Q: The target is acyl carrier protein from Alphaproteobacteria: MLGKISEIIVDVLDLDDLSPESITRETTADDVEGWDSLQHVRILTSIERSFGFRFASDEIAELRDVGELVDRVATKIA

The starting binder is this nanobody: QVQLVESGGGLVQAGGSLKVSCAASGRLSSNYVVAWFRQAPGKEREFVSGILAEDYLLYADSVKGRFTISRDNTKNTVSLQMDSLKPEDTAVYYCAAKPGNNAMSFRPESFDYWGQGTQVTVSS

Folding the sequences together gives this model.
């Protein structure tokens, strides 16, 4: 799960120096240059498309790092 | 430097409506995350509603279906229409904003700019 979500993040951000392997469960948007509000929306919508579900607003508001994002996606598709 | 000023608070009876507005003195770009928080006496600030880039809207469960957040880029304002108000909605309502960094978190500690707050009181 982390690997697939990390690939989506890297693809959306489209940064030359960023690889999926550098993203960990503890990674936050603040840790990654270019992960602004616009790119965050694009990451979320790409995940929704890729896994076939929609986030609820409170789910998005509670996220603190990539690890929580991964865990939320796993719960949504279980 | 962005300064935020809330307006539109007041006293209303339960079941009534109010609209609170947040005016920014600097430009709030589409990258800024803007959120409404509220704080009742003796309680911690809690997230109410937020707006991300491209008008991606978020609502706390306790207000979903009753509150509507909106942005007016021409007036550089973000508004919260509050309908079907209940006494438990009584609080000081704060507008907060941050640049798009750390867009995952809607904790109060992640926001850089805060208004002074506007009191909303809902009588039973």
């Amino acid at each position: 799960m982390l690997g697939k979500i990390s690939e989506i993040i890297v693809d959306v951000l489209d940064l030359d120096d960023l690889s999926p392997e550098s993203i960990t469960r503890e990674t936050t948007a603040d840790d990654v240059e270019g992960w602004d509000s616009l790119q965050h929306v694009r990451i979320l919508t790409s995940i929704e498309r890729s896994f076939g579900f929609r986030f609820a607003s409170d789910e998005i508001a509670e996220l603190r790092d990539v690890g929580e994002l991964v865990d939320r996606v796993a719960t949504k598709i279980a | 430097q962005v300064q935020l000023v809330e307006s539109g608070g007041g006293l209303v009876q339960a079941g009534g409506s109010l609209k609170v507005s947040c005016a920014a003195s600097g430009r709030l770009s589409s990258n800024y995350v803007v959120a409404w928080f509220r704080q009742a006496p003796g309680k911690e600030r809690e997230f109410v509603s937020g707006i991300l880039a491209e008008d991606y809207l978020l609502y706390a469960d306790s207000v979903k279906g009753r509150f509507t957040i909106s942005r007016d880029n021409t007036k550089n304002t973000v508004s919260l229409q509050m309908d079907s108000l209940k006494p438990e909605d009584t609080a000081v309502y704060y507008c907060a904003a941050k640049p798009g960094n750390n867009a995952m978190s809607f904790r109060p500690e992640s926001f850089d700019y805060w208004g002074q707050g506007t009191q909303v009181t809902v009588s039973s």

All structures and effects on binding here are computed, presumably reasonable guesses rather than measurements.

With each chain numbered sequentially, what does the binder mutation Ala53Thr do?

A: It is expected to help. The starting design has no reliably predicted binding position, whereas this mutant settles with Thr53, in CDR2, against the target's Ser37, Leu38 and Val41. Threonine's extra bulk may let the loop reach this helix. Ala53Thr becomes part of the parent sequence, on which further mutations are made.

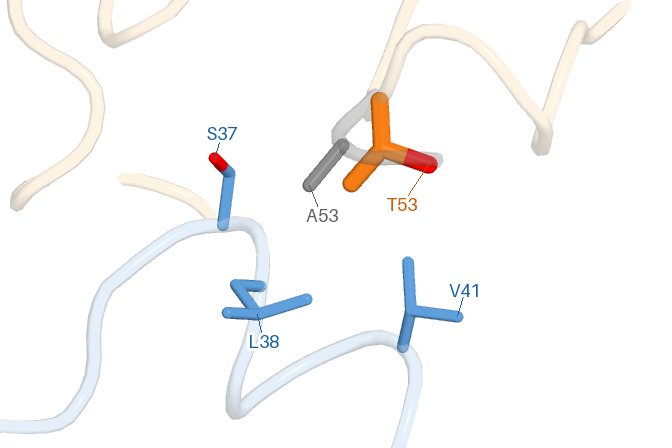
Ala53Thr, with the old side chain gray, the new one orange, and target residues Ser37, Leu38 and Val41 blue. Only one of the repeated predictions is pictured each time, with dashes for its possible hydrogen bonds; only those that persist from model to model count as bonds in the text.

Q: What about Ala103Pro, in CDR3?

A: This mutant ranks better and is carried forward. Alanine touches the target's Ser37 and His40; proline keeps those neighbors and adds Ala29, Trp35 and Asp36. Its compact ring probably fills this patch more fully, and may also stiffen the loop in a useful shape.

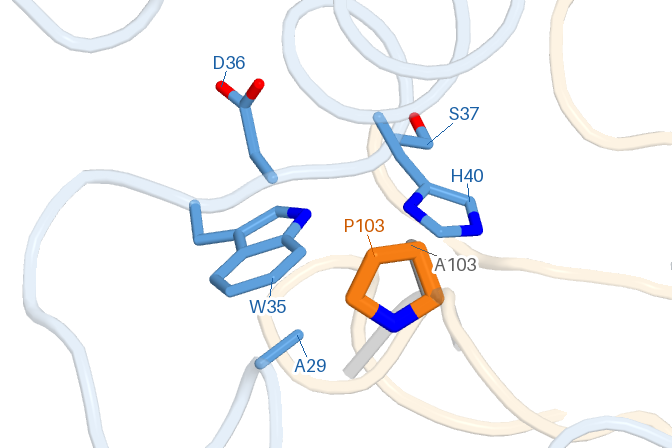
Ala103Pro among target residues Ala29, Trp35, Asp36, Ser37 and His40.

Q: How does Tyr56Arg + Pro103Phe fare?

A: It is predicted to be very damaging, so the parent sequence stays. Tyr56, in CDR2, lies on the target's Val41 and Ile60, and Pro103 nestles by its Trp35 and His40, but the mutant cannot be placed reliably. Arginine may suit the nonpolar surface poorly, or phenylalanine may be too large for proline's spot.

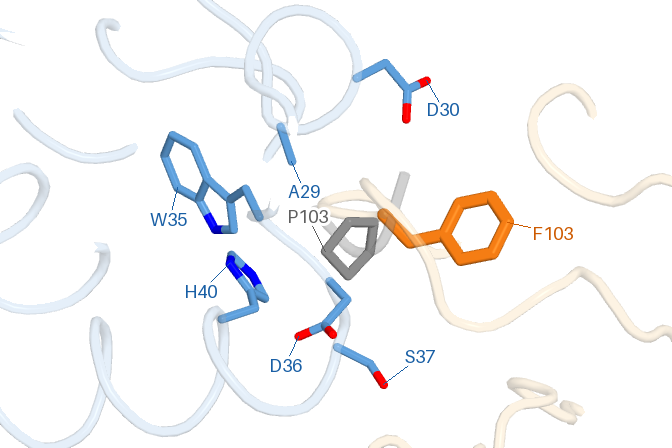
Pro103Phe with target residues Ala29, Asp30, Trp35, Asp36, Ser37 and His40.

Q: And Asn102His, in CDR3?

A: It is predicted to be tolerated, ranking about the same, and is not kept. Both side chains rest against the target's Asp30, and histidine adds a hydrogen bond to it. Meanwhile, the binder's Ser105 gains contact with target Arg64 but loses a hydrogen bond to the backbone of target Leu63. These changes may cancel out.

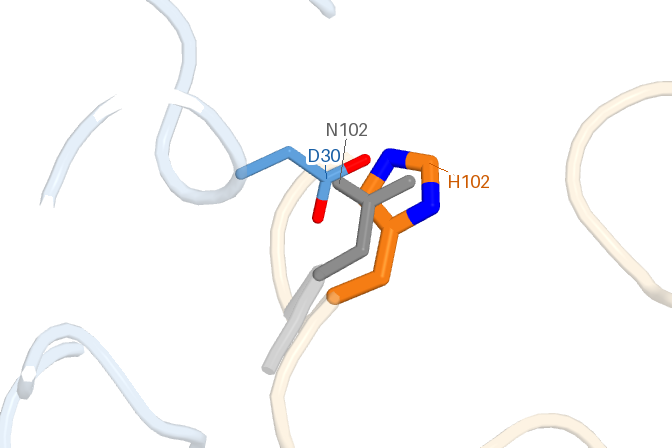
Asn102His beside the target's Asp30.

Q: What happens with Val33Ile + Gly100Arg?

A: The calculation favors this pair, and both join the parent sequence. In CDR1, Val33 only grazes the target's Ser37, while the longer isoleucine sits against it. In CDR3, Arg100 retains glycine's backbone hydrogen bond with that serine and adds a salt bridge to target Asp36. The binder's Ser105 loses its hydrogen bond to target Leu63. Closer packing and charge pairing could each contribute, but their effects are not separated.

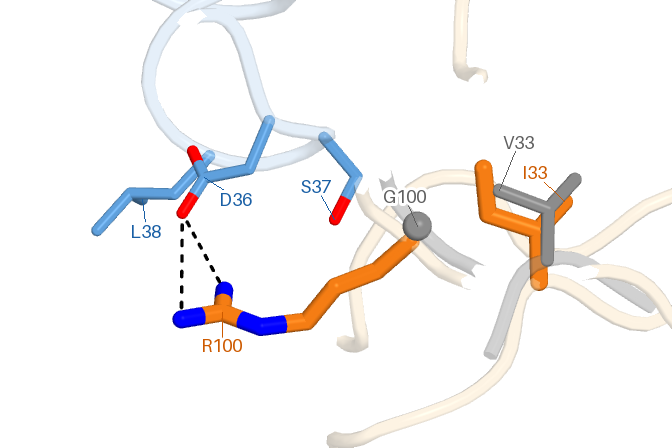
Val33Ile + Gly100Arg near target residues Asp36, Ser37 and Leu38.

Q: What does Leu52Phe do in CDR2?

A: It ranks far worse and is dropped. Leucine contacts the target's Ser37, His40 and Val41, with a backbone hydrogen bond to Ser37. Phenylalanine keeps all this and even reaches target Ile60, but the binder's Thr53 and Met104 lose touch with target Ser37 and Leu63, respectively. The larger ring may gain its contact by unsettling the fit elsewhere.

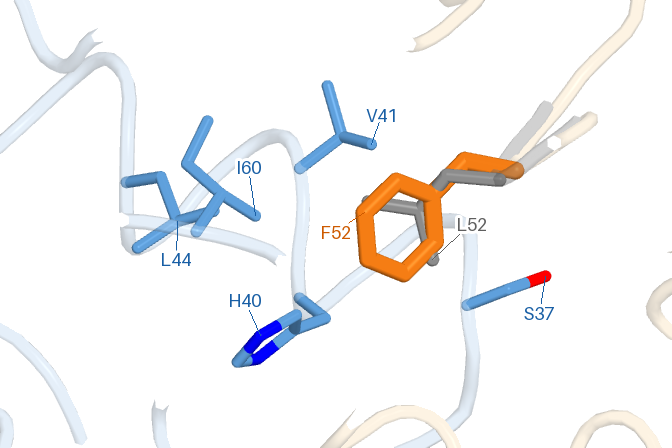
Leu52Phe with target residues Ser37, His40, Val41, Leu44 and Ile60.

Q: How about Leu52Glu + Tyr56Arg?

A: This mutant is expected to be a much weaker binder and is set aside. Both original residues lean on the target's Val41, and with the replacements no dependable complex emerges. Burying charges against a nonpolar surface is costly because they must shed water, which could apply to either mutation.

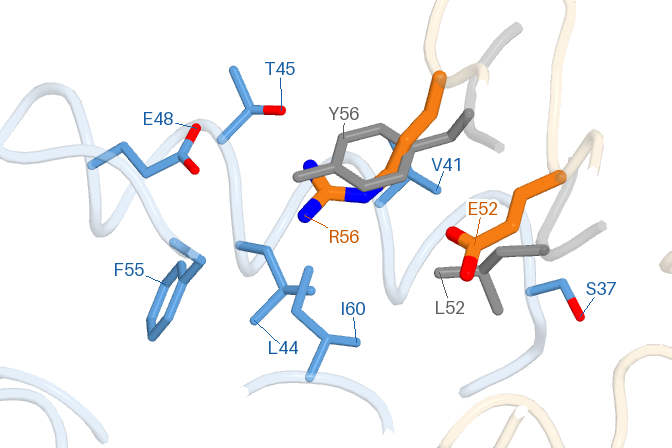
Leu52Glu + Tyr56Arg with target residues including Ser37, Val41 and Ile60.

Q: What is predicted for Leu58Gln, also in CDR2?

A: It is strongly disfavored by the calculation, so leucine stays. Leu58 lies against the target's Ser57 and Ile60, whereas the mutant's placement is uncertain. Glutamine is of roughly similar size, which suggests that its polar amide is a poor substitute for hydrocarbon here.

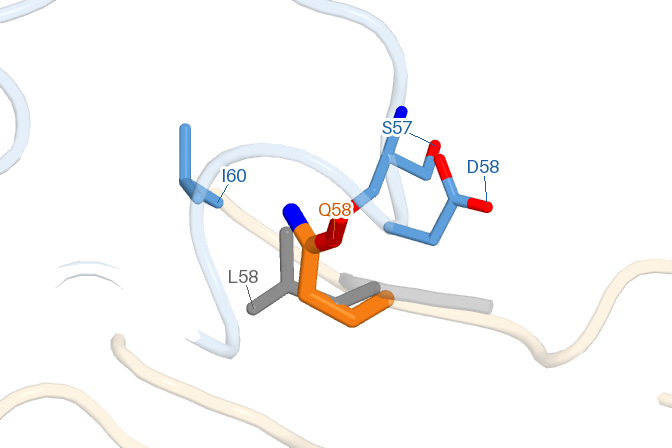
Leu58Gln near target residues Ser57, Asp58 and Ile60.

Q: And Leu58Phe?

A: It is expected to hurt badly and is not adopted. Phenylalanine still meets the target's Ser57 and Ile60. However, the binder's Leu52 loses contact with target His40, and its framework residue Asp61 loses a backbone hydrogen bond to target Asp58. Being nonpolar seems insufficient, perhaps because the broad ring shifts how the nanobody sits.

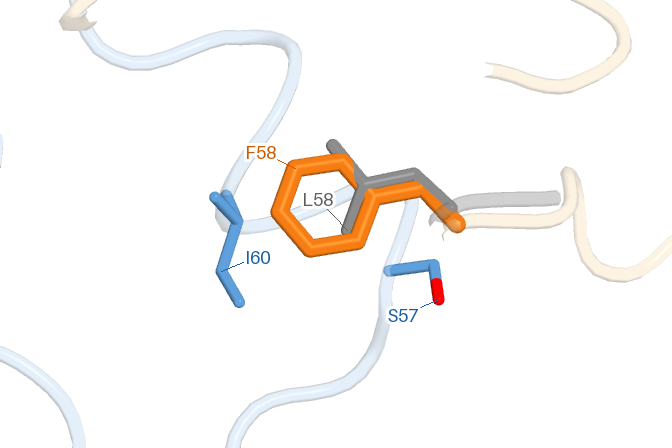
Leu58Phe beside the target's Ser57 and Ile60.

Q: What comes of Asn102Arg + Ser105Lys, both in CDR3?

A: The pair ranks far worse, leaving the parent sequence unchanged. Asn102 touches target Asp30 and Ser105 touches target Arg64, but the mutant has no trustworthy arrangement to compare. Arginine near an aspartate looks attractive, yet lysine could be repelled by the target's Arg64, and either long side chain could crowd the loop.

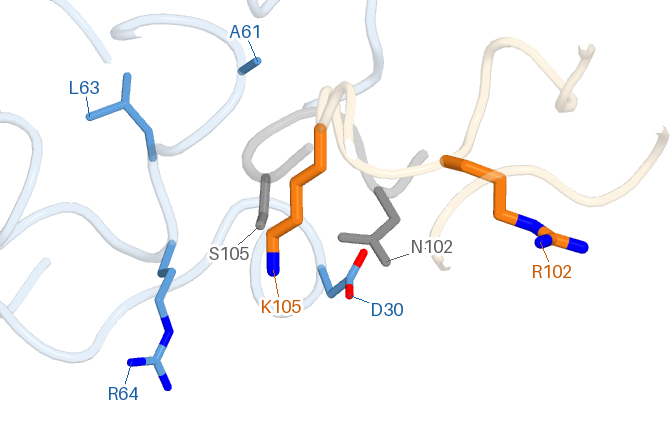
Asn102Arg + Ser105Lys with target residues Asp30, Ala61, Leu63 and Arg64.

Q: How does Pro103Asn do?

A: It is predicted to be highly damaging, and proline is retained. Proline's fit against the target patch around Trp35 and His40 gives way to an uncertain binding position. Asparagine is more polar and leaves the backbone freer, so it may sacrifice both packing and loop shape.

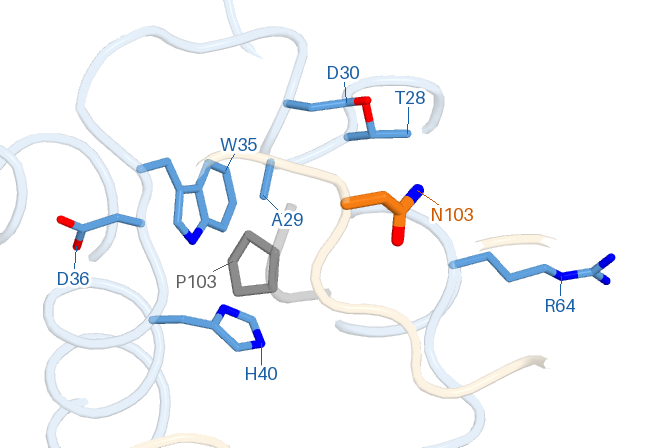
Pro103Asn laid onto the parent sequence's pose, with target residues including Ala29, Trp35, Asp36 and His40.

Q: What about Leu52Ile + Arg100Gly?

A: Much weaker binding is expected, and neither mutation is kept. Ile52 still touches the target's Ser37 and Val41, but lacks leucine's contact with His40 and its backbone hydrogen bond to Ser37. Gly100 bonds to that serine through its backbone but gives up the salt bridge to target Asp36. The binder's Ile33 also loses contact with the serine. Altered branching, the missing charge or both may be responsible.

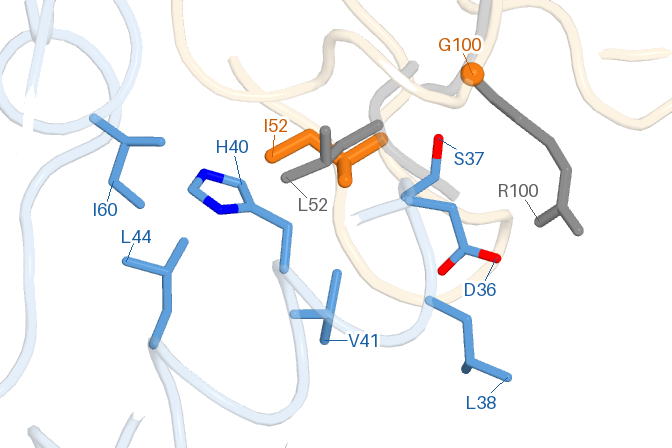
Leu52Ile + Arg100Gly with target residues including Asp36, Ser37, His40 and Val41.

Q: And Leu58Ala + Ser105Arg?

A: The calculation strongly disfavors this mutant, so it is discarded. In the parent sequence, Leu58 meets target Ser57 and Ile60, and Ser105 meets target Arg64; the new contacts cannot be predicted reliably. Alanine may be too short to replace leucine, while arginine may bring like charges together.

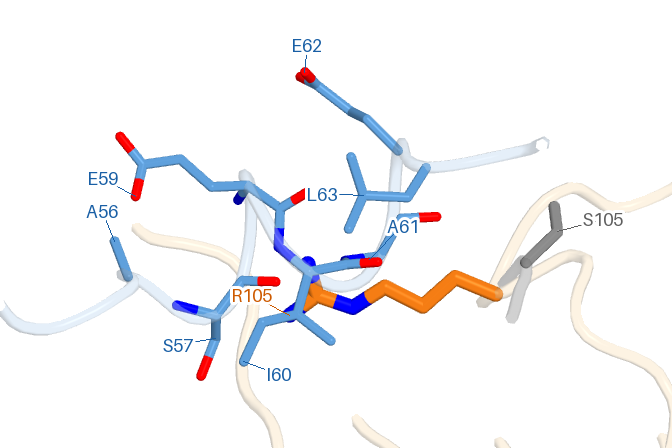
Ser105Arg laid onto the parent sequence's pose, with target residues including Ile60, Ala61, Glu62 and Leu63.

Q: What does Met104Glu do in CDR3?

A: It ranks worse, and methionine stays. Met104 spreads across the target's Ala29, Trp35, His40, Leu63, Arg64 and Asp65. Glutamate touches only target Thr28 and Ala29, hydrogen bonding to the latter's backbone. That bond apparently does not make up for the broad packing of a flexible, nonpolar side chain.

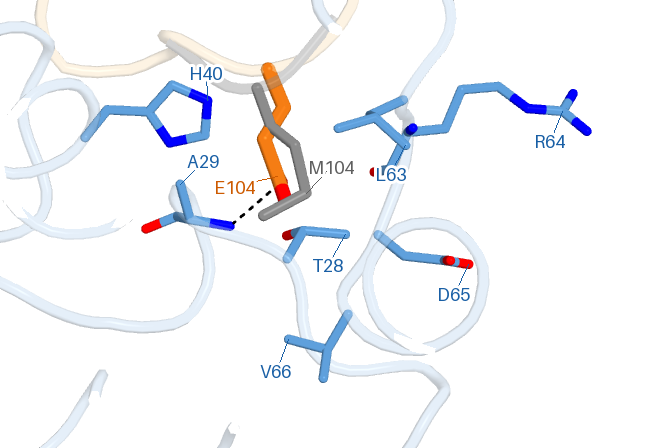
Met104Glu with target residues including Thr28, Ala29, His40, Leu63, Arg64 and Asp65.

Q: What about Pro103Gln + Ser105Val?

A: It ranks far worse than the parent sequence and is not kept. Pro103 sits by target Trp35 and His40, and Ser105 by target Arg64, while the mutant's position is unclear. Losing proline is a plausible cause, given Pro103Asn, but valine may contribute.

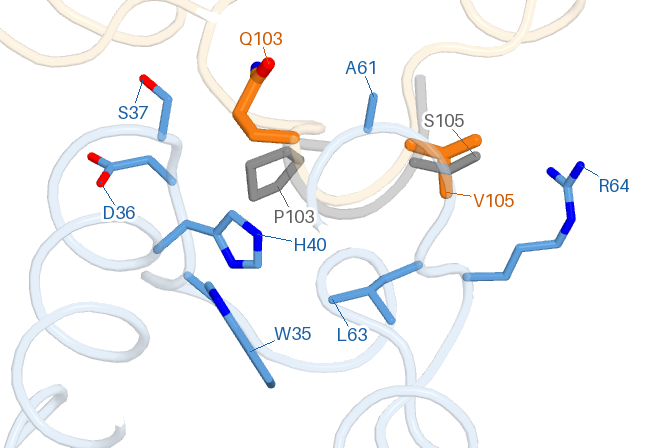
Pro103Gln + Ser105Val with target residues including Trp35, His40, Leu63 and Arg64.

Q: How does Tyr56Phe + Asn102His fare?

A: It is predicted to be advantageous and becomes the parent sequence. Phe56 keeps tyrosine's contacts with target Val41 and Ile60, and His102 keeps asparagine's with target Asp30. The binder's Leu52 and Met104 lose touch with target His40 and Leu63, respectively, so the contacts do not explain the gain. Removing a hydroxyl may suit the nonpolar patch, and Asn102His alone made little difference earlier. That was in a different parent sequence, though, so the credit remains uncertain.

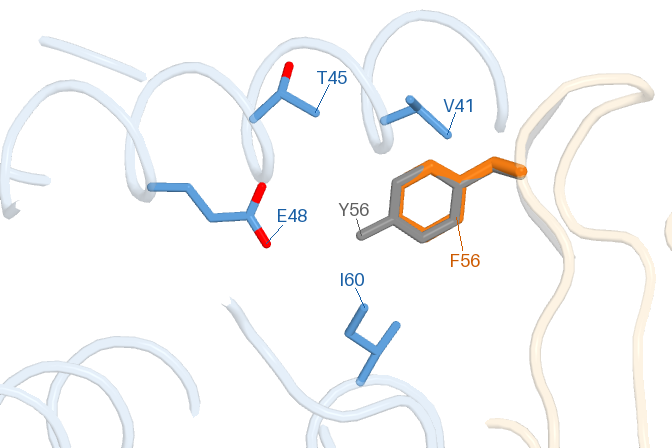
Tyr56Phe with target residues Val41, Thr45, Glu48 and Ile60.

Q: What is the effect of Leu52Ile + His102Asp?

A: This pair is expected to hurt greatly and is left out. Leu52 rests on target Ser37 and Val41, and His102 on target Asp30, but the mutant finds no convincing placement. Aspartate could be repelled by Asp30, while isoleucine, which branches closer to the backbone, may fit the helix less well.

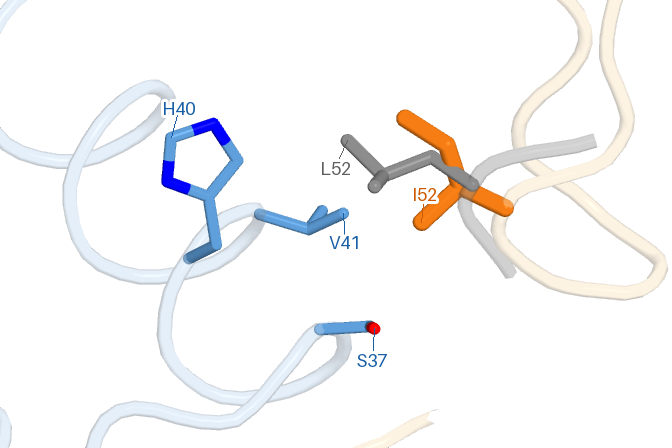
Leu52Ile near target residues Ser37, His40 and Val41.

Q: What does Leu58Asn do?

A: It is predicted to be severely damaging, so leucine remains. Leucine's packing against the target's Ser57 and Ile60 gives way to an unreliable complex. Asparagine is shorter and polar, and probably cannot cover the same surface.

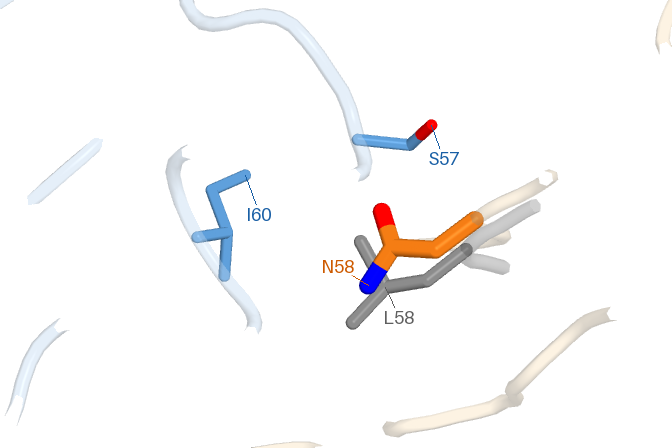
Leu58Asn beside the target's Ser57 and Ile60.

Q: Which design ranks best overall?

A: The one carrying Val33Ile + Ala53Thr + Tyr56Phe + Gly100Arg + Asn102His + Ala103Pro. It ranks far better than the start, and its interface is predicted with moderate confidence.

Its sequence is: QVQLVESGGGLVQAGGSLKVSCAASGRLSSNYIVAWFRQAPGKEREFVSGILTEDFLLYADSVKGRFTISRDNTKNTVSLQMDSLKPEDTAVYYCAAKPRNHPMSFRPESFDYWGQGTQVTVSS

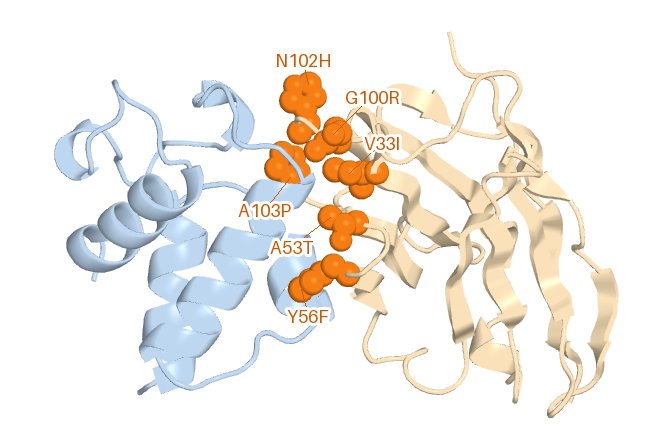
The final complex, with the target pale blue, the binder pale orange and side chains that differ from the start as orange spheres.

Q: What does this target want from a binder?

A: The predictions favor close packing around the target helix bearing Ser37, His40 and Val41. The binder supplies it with Leu52, Thr53 and the compact Pro103, while Met104 reaches from target Ala29 and Trp35 to Arg64. Binder Ile33 and Arg100 are favored together, adding packing on target Ser37 and a positive charge beside Asp36.

Around the target's Ile60, the predictions favor nonpolar side chains of a particular shape: leucine at binder position 58 and an aromatic ring at 56, where phenylalanine ranks best in combination with His102.

They disfavor polar or bulkier replacements for the binder's Leu58, a large ring at 52, a negative charge at 104 and the loss of Pro103. Charges at 52, 56, 102 or 105, and isoleucine at 52, also look risky, although they appear only in double mutants. An extra contact or hydrogen bond is not enough for a predicted gain when the surrounding fit suffers.